The target is an SRPBCC family protein from unclassified Pedobacter.

Target sequence: MKTVESIKRTLTLNAPKEKVWEVLTKDEYTREWYKEFSEGSHAKSDWREGSKITFQDLSGQGIIGVITVLQPHEHLEFRYNGILNKGVEDFESEEAVAVKGFKELYLIKETDGVCTLKIESDMNEEYVQMMEEAWDRALKVLKTLAEG

Starting minibinder sequence: FPFYLFLSEEARKAFRALFKKLKEIFRTYVELGVDDAELFKALRRVIREDAKRLRSLGVKLSKNYAKSILKYFRRRRR

In silico complex, binder last:
């Protein structure tokens, strides 16, 4: 049985929820904070609830999922179901199965012109500590983009 | 994002091997009653030994990784 852990973060952002949403979903912004995870990281999707989304880097490695919740300015959620290996989709290998169903959650709540952004990202336990610092670096960039 | 899936299979295997070594060191040192300073030093040494290989495979470990993993192992101890 695979052990699943979640990275959880809450940010206070001095920005309107519309801007926070843009930073989470628009390519010009996501490329800036995604690169803290891997160089050239970017999303490909039509950004509709139920649609496929992929995230890949310069090497063609990546992850595949579905947008399970898309409520503009409030709630964005993905569920992963596969990986990309040098551009080739893989839904059946041990690695692909290991991430099936993993959640990525973004919740925005605005009060008095200030947003709280809650983030949860599932991952296999052995990688959590490696990924936490990448998330912290990425979230610093995200905050700068949102507040700029 | 489980961005570790962006790593090659070789990189992922190397990192899993490191994680397993650190977990075993933790378990052994705690069982023998070795103090935290010596445990931390041992973890840092093993991480340093693997760091060059991991970097060549695209894995860059934080200088805080040893502290993070020790905190994680202690939290999971029962």
């Amino acid at each position: 049985m695979k052990t699943v852990e979640s990275i959880k973060r809450t940010l206070t952002l001095n920005a309107p929820k519309e801007k926070v949403w843009e930073v989470l979903t628009k390519d010009e912004y996501t490329r800036e904070w995604y690169k803290e995870f891997s160089e050239g990281s970017h999303a490909k999707s039509d950004w509709r609830e139920g649609s496929k989304i992929t995230f890949q880097d310069l090497s063609g490695q990546g992850i595949i999922g579905v947008i399970t919740v898309l409520q503009p300015h409030e709630h964005l959620e993905f569920r992963y179901n596969g990986i990309l290996n040098k551009g080739v989709e893989d839904f059946e290998s041990e690695e692909a199965v290991a991430v099936k169903g993993f959640k990525e959650l973004y919740l925005i709540k605005e009060t008095d012109g200030v947003c709280t952004l809650k983030i949860e990202s599932d991952m296999n336990e052995e990688y959590v500590q490696m990924m936490e610092e990448a998330w912290d670096r990425a979230l610093k960039v995200l905050k700068t983009l949102a507040e700029g | 994002f489980p961005f570790y899936l962006f790593l090659s299979e070789e990189a992922r295997k190397a990192f899993r091997a490191l994680f397993k070594k650190l977990k075993e060191i933790f378990r052994t040192y705690v069982e023998l009653g070795v103090d935290d300073a010596e445990l931390f030093k041992a973890l840092r040494r093993v991480i340093r030994e693997d760091a060059k290989r991991l970097r060549s495979l695209g894995v860059k470990l934080s200088k805080n990784y040893a502290k993070s993993i020790l905190k994680y192992f202690r939290r999971r101890r029962r």

All structures here are modelled, and every effect on binding is a computed judgement of the interface rather than a measurement.

## L7F and S62R

What happens when binder L7, which grazes target Q61 and M130, becomes phenylalanine, and binder S62, hydrogen-bonded to target E133, becomes arginine?

Predicted affinity decreases, so the starting design remains the parent sequence, the one that further swaps build on. F7 rests on target M130 and R62 forms a salt bridge with E133, but binder contacts with target M123, Y127 and Q129 are lost elsewhere. Either swap could be responsible.

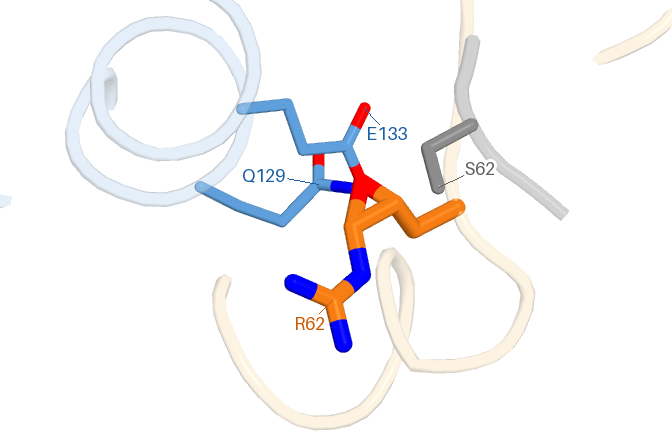
Binder swap S62R, with the old side chain gray, the new one orange, and target Q129 and E133 blue. These views use one predicted model apiece and draw its polar contacts as dashes; only those that persist from model to model count as bonds in the text.

## F1M and N64D

Binder F1 sits among target Y34, F37, F55, F78 and E104, while binder N64 hardly reaches target E133. What do F1M and N64D do?

Predicted binding is about the same, and neither swap is kept. M1 retains the backbone hydrogen bonds to target E104 and S121 and still lies against aromatic residues, so methionine may be a fair hydrophobic substitute. D64 makes no stable target contact.

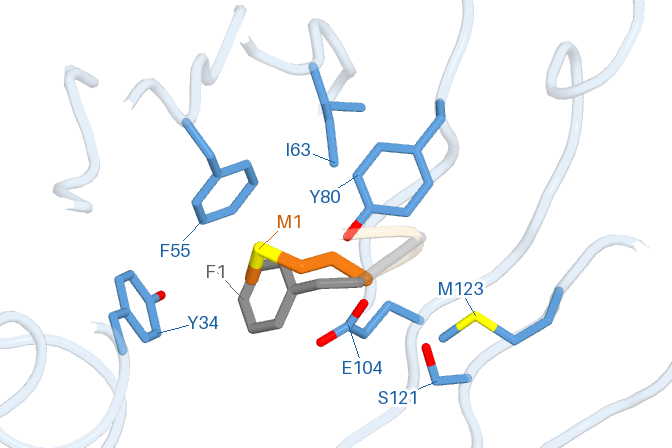
Binder swap F1M among target Y34, F55, I63, Y80 and E104.

## Y4D

Binder Y4, in the N-terminal loop, lies against target M123, Y127, M130 and M131 and hydrogen-bonds to target N124. How does Y4D fare?

The variant is predicted to bind worse and is set aside. D4 touches only target Y127. A short, charged side chain probably cannot cover this methionine-rich patch and is costly to shield from water.

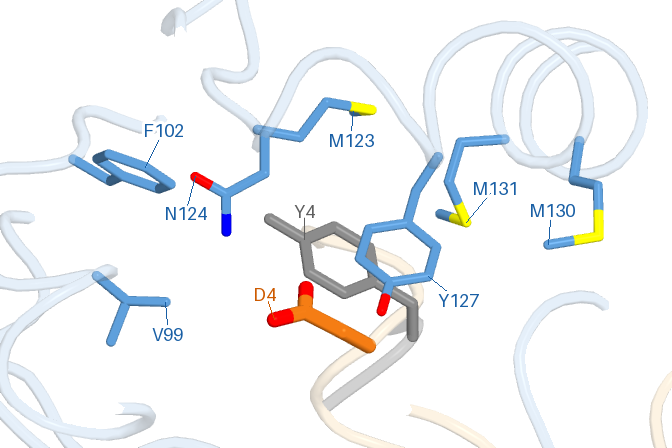
Binder swap Y4D beside target M123, N124, Y127, M130 and M131.

## K23R and L61A

Binder K23, on helix 1, just brushes target E125, as binder loop residue L61 does target M130. What follows from K23R with L61A?

The pair brings a predicted loss and is dropped. R23 forms a salt bridge with target E125, while A61 has no lasting target contact. An exposed ion pair may not repay the removal of a leucine, though neither swap is tested alone.

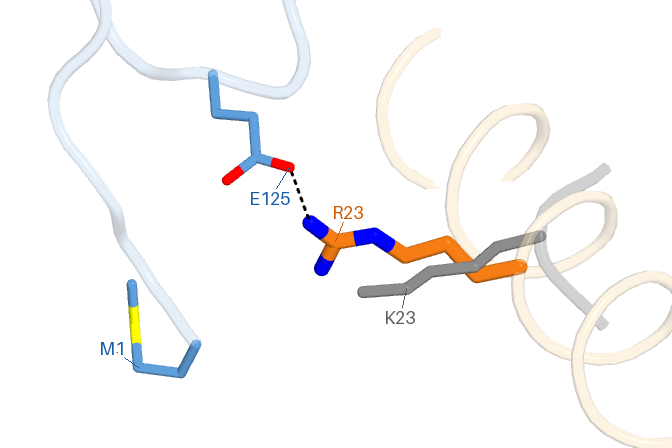
Binder swap K23R near target M1 and E125.

## F1Y and S62Y

What if tyrosine replaces both binder F1, in the target's aromatic pocket, and binder S62, hydrogen-bonded to target E133?

This variant comes out behind the parent sequence in the prediction. Y1 gains a hydrogen bond to target S41 but leaves target Y34 and F78, and Y62 bonds to the backbone of target Q129. The new bonds may not offset the lost packing, but the two effects cannot be separated.

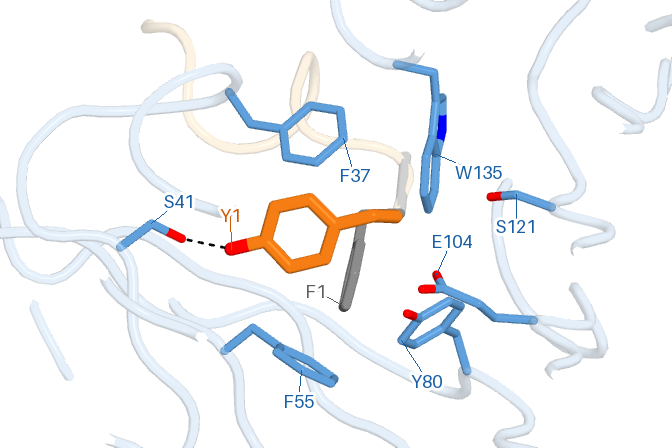
Binder swap F1Y with target F37, S41, F55, E104 and S121.

## L7A

Binder loop residue L7 makes only glancing contact with target Q61 and M130. What does trimming it to alanine do?

The predicted effect is negative, so L7 stays. A7 still grazes target Q61, and the small contact changes explain little. Leucine may help shape the binder's own loop.

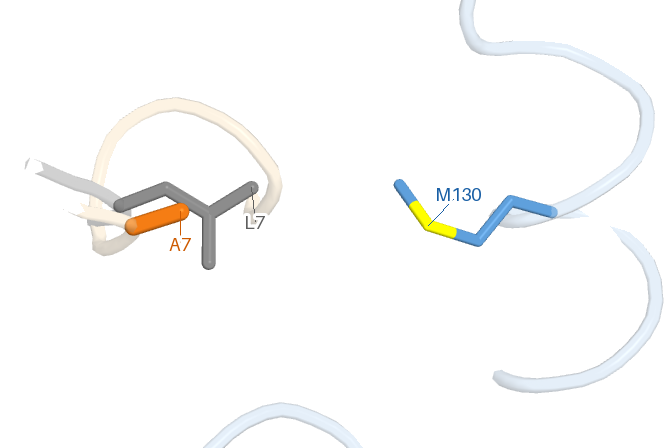
Binder swap L7A near target M130.

## F1S and F19Y

Binder F1 fills the aromatic pocket, and binder F19, on helix 1, leans on target E126. How do F1S and F19Y act together?

The prediction is essentially unchanged, and the parent sequence stands. S1 keeps only a backbone hydrogen bond to target E104, while Y19 adds packing and a hydrogen bond with target E125. Either the F1 ring matters less than its contacts suggest, or Y19 makes up for it.

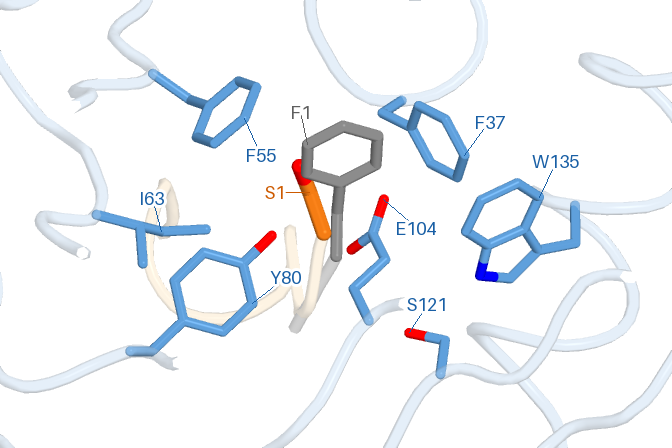
Binder swap F1S with target F37, F55, Y80 and E104.

## F3I and L7Y

Binder F3 rests against target F37 and M131, and binder L7 skims target Q61 and M130. What comes of F3I with L7Y?

Predicted affinity decreases, and both swaps are discarded. I3 keeps the same partners and Y7 settles on target M130. Elsewhere, binder R16 loses its hydrogen bond to target Y127 and nears the like-charged target K2, which may contribute. Neither swap can be singled out.

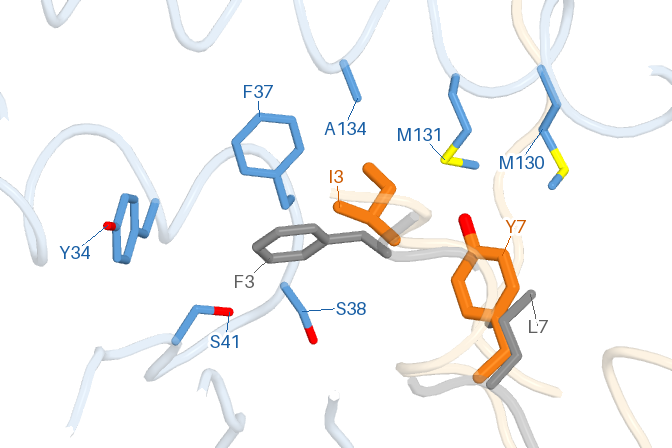
Binder swaps F3I and L7Y with target F37, M130 and M131.

## F6L

Binder F6 spreads across target S38 and the strand residues F55, Q56, D57, Q61, G62 and I63. What is the effect of F6L?

It gives a predicted gain and enters the parent sequence. L6 keeps target D57, Q61, G62 and I63, while binder F3 now reaches target S41 and F55, and binder P2 reaches target V99. The smaller side chain may let the loop seat better despite having fewer contacts itself.

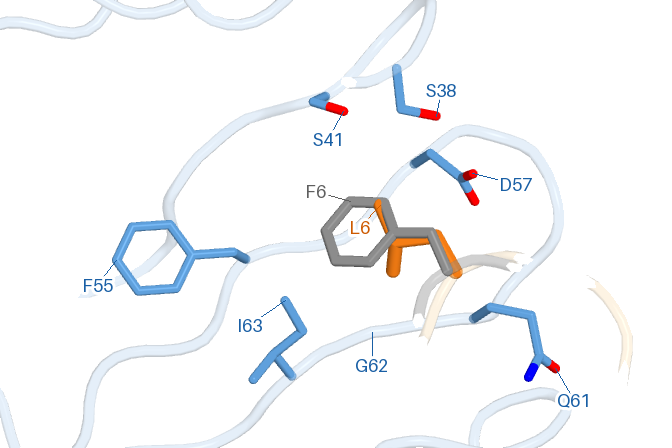
Binder swap F6L against target F55, D57, Q61, G62 and I63.

## Y72R

In the new parent sequence, binder Y72 on helix 3 hydrogen-bonds to target E5 and E125 and touches target Q129. How does arginine do here?

Y72R is predicted to bind worse and is not kept. R72 forms a salt bridge with target E5 and hydrogen bonds with Q129 and the E125 backbone, yet binder L6, R12 and S68 each lose a contact. A rigid ring may position the helix better than a flexible chain.

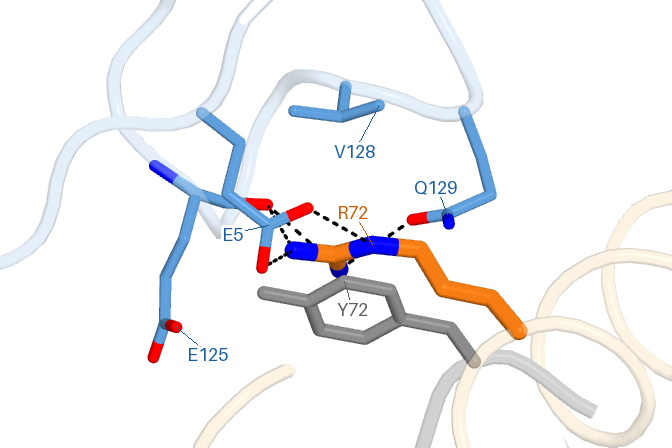
Binder swap Y72R beside target E5, E125 and Q129.

## S68P

Binder S68, also on helix 3, sits against target Q129. What happens with proline in its place?

The result is a predicted loss, so serine stays. P68 only brushes target Q129 and E133, and binder Y4 loses a hydrogen bond to target N124. Proline lacks the backbone NH that a helix uses, so it probably distorts this one.

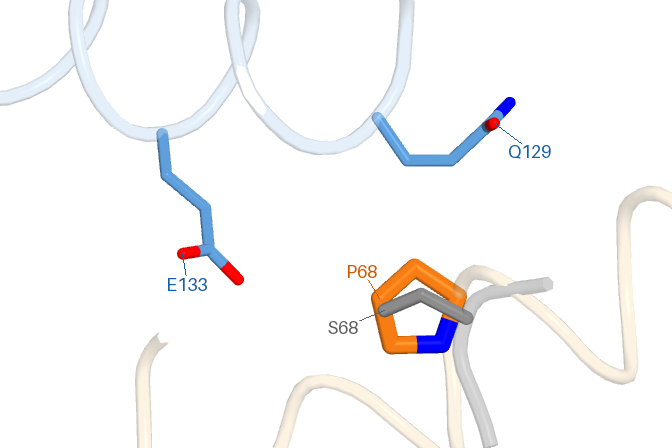
Binder swap S68P near target Q129 and E133.

## Y4P and L5Y

Binder Y4 now contacts target M123, Y127 and M131 and hydrogen-bonds to target N124, while binder L5 touches target I83 and V99. What do Y4P and L5Y bring?

Predicted affinity increases, and both swaps are carried forward. P4 covers target M123, Y127, M130 and M131. Y5 meets target A98, V99 and Y127 and takes over hydrogen bonding to N124. Unlike aspartate, proline keeps position 4 nonpolar, and it may stiffen the loop, but the credit belongs to the pair.

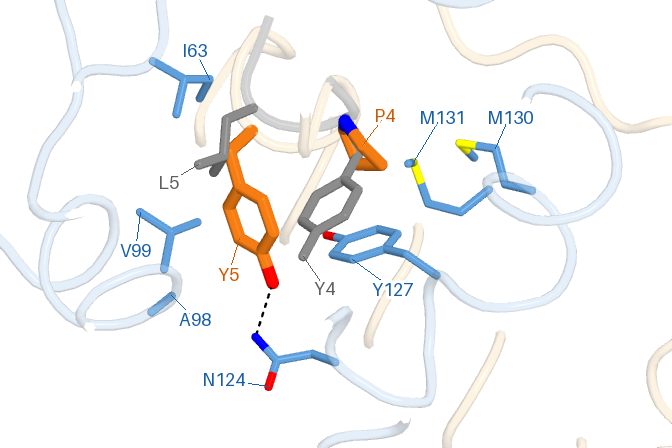
Binder swaps Y4P and L5Y with target A98, V99, N124, Y127, M130 and M131.

## F3Q and K60R

Binder F3 now lies among target F37, M130, M131 and A134, whereas binder loop residue K60 has no consistent target contact. Where do F3Q and K60R lead?

The variant is roughly level in the prediction and is not adopted. Q3 moves to target I63, and R60 still has no steady partner. Binder F1 and P2 find new backbone hydrogen bonds to target Y106 and W135, so a rearranged loop may offset the missing ring.

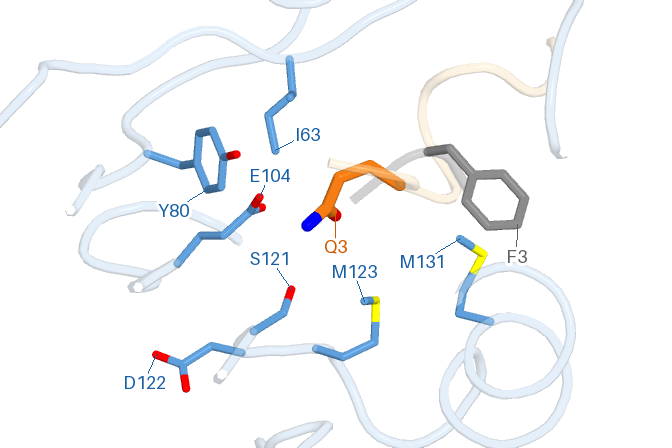
Binder swap F3Q with target I63, Y80, M123 and M131.

## R16E and K60R

Binder R16, on helix 1, now scarcely touches target E126 and Y127, and binder K60 lacks a target partner. What does pairing R16E with K60R do?

The variant comes out ahead in the prediction and becomes the parent sequence. E16 forms a salt bridge with target K2 and a hydrogen bond with target Y127, although it lies close to the like-charged target E126. R60 again makes no stable contact, so the charge reversal is the likelier cause, though it is never tested alone.

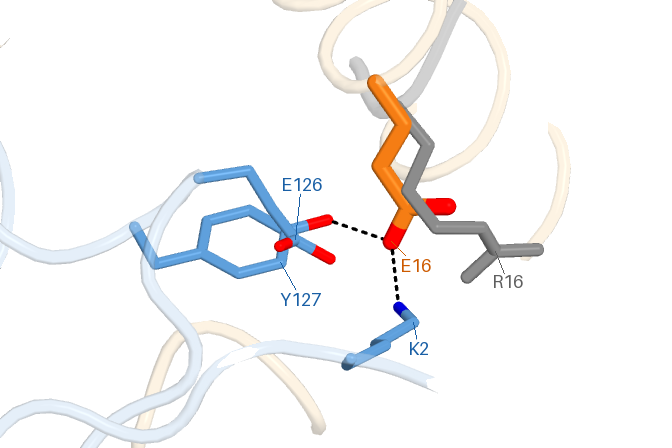
Binder swap R16E with target K2, E126 and Y127.

## L6M

Binder L6 rests on target D57, Q61, G62 and I63. How does methionine compare?

The predicted effect is negative, and leucine is retained. M6 keeps target Q61 but shifts to target S41, F55 and Q56, while binder F1 and P2 both leave target Y80. Like the original phenylalanine, methionine reaches toward F55 and Q56, suggesting that a shorter, branched side chain seats the loop better.

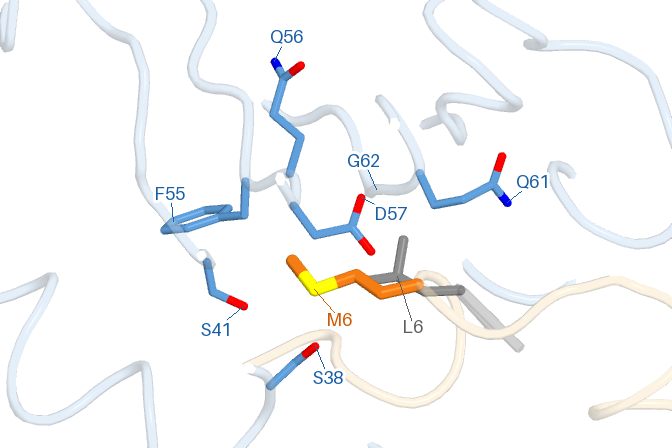
Binder swap L6M with target S41, F55, Q56 and Q61.

## F19K

Binder F19 lies against target E125 and E126. What does a lysine do beside these two glutamates?

Predicted affinity decreases sharply, and the swap is rejected. The model cannot place the binder reliably, so no new contacts can be read. The ring may supply packing that holds helix 1 in position, which would fit the earlier tolerance of tyrosine alongside F1S.

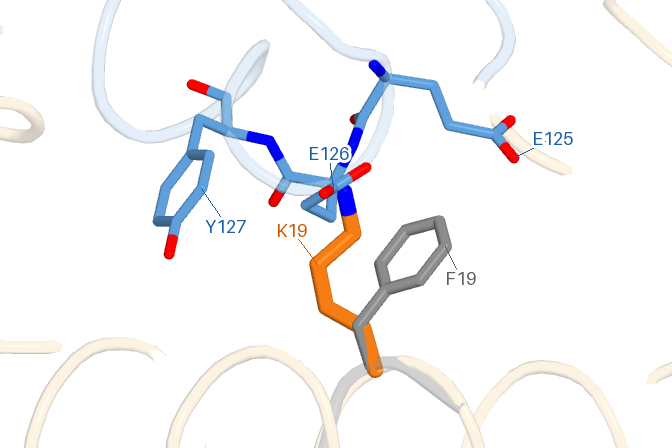
Binder swap F19K, laid onto the earlier design's pose, near target E125, E126 and Y127.

## Y5D

Binder Y5 touches target A98, V99 and Y127 and hydrogen-bonds to target N124. What results from Y5D?

The predicted loss is large, so tyrosine stays. D5 gives up those partners for target I63 and I83, and binder F1 and P2 slip off target Y80. Placing a carboxylate against hydrophobic side chains is probably costly, a penalty that neither leucine nor tyrosine pays.

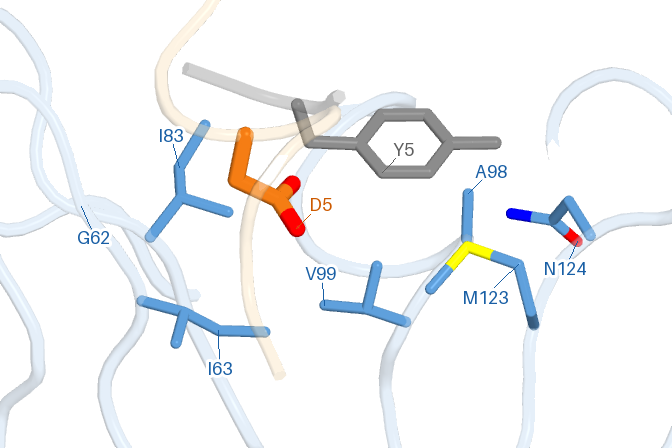
Binder swap Y5D with target I63, I83, A98, V99 and N124.

## The resulting design

The best design carries Y4P, L5Y, F6L, R16E and K60R. It is predicted to bind far better than the start, and its interface is modelled with confidence.

Final sequence: FPFPYLLSEEARKAFEALFKKLKEIFRTYVELGVDDAELFKALRRVIREDAKRLRSLGVRLSKNYAKSILKYFRRRRR

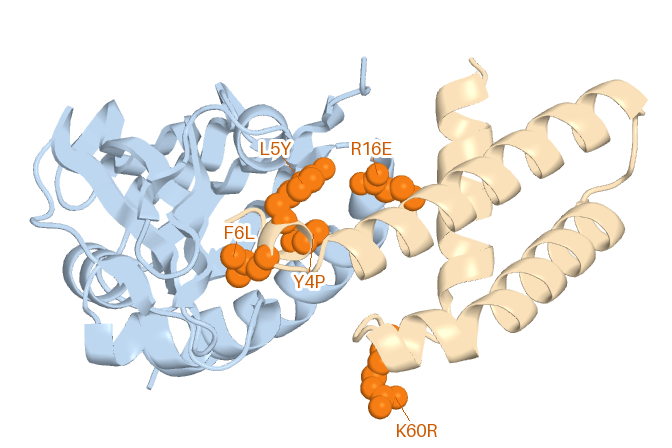
The whole final complex, with the target pale blue, the binder pale orange, and side chains that differ from the start as orange spheres.

## What this target wants

The predictions favor a largely nonpolar N-terminal loop, with binder positions 1 to 6 carrying much of the interface. Proline at 4 with tyrosine at 5 covers the target's patch around Y127, M130 and M131 while preserving a hydrogen bond to target N124. Leucine is preferred at 6, and every variant that replaces L7 falls behind. Positions 1 and 3 keep phenylalanine against target F37 and its neighbors, though paired swaps suggest some latitude at both.

On the binder's helices, the predictions favor aromatic rings at 19 and 72 near target E125, and probably glutamate at 16, facing target K2 and Y127. Binder R12, K23 and R76 add modelled salt bridges with target E95, E125 and E5, respectively.

The predictions argue against aspartate at binder positions 4 and 5, proline at 68, and trading the rings at 19 or 72 for positive charges, even with target glutamates close by.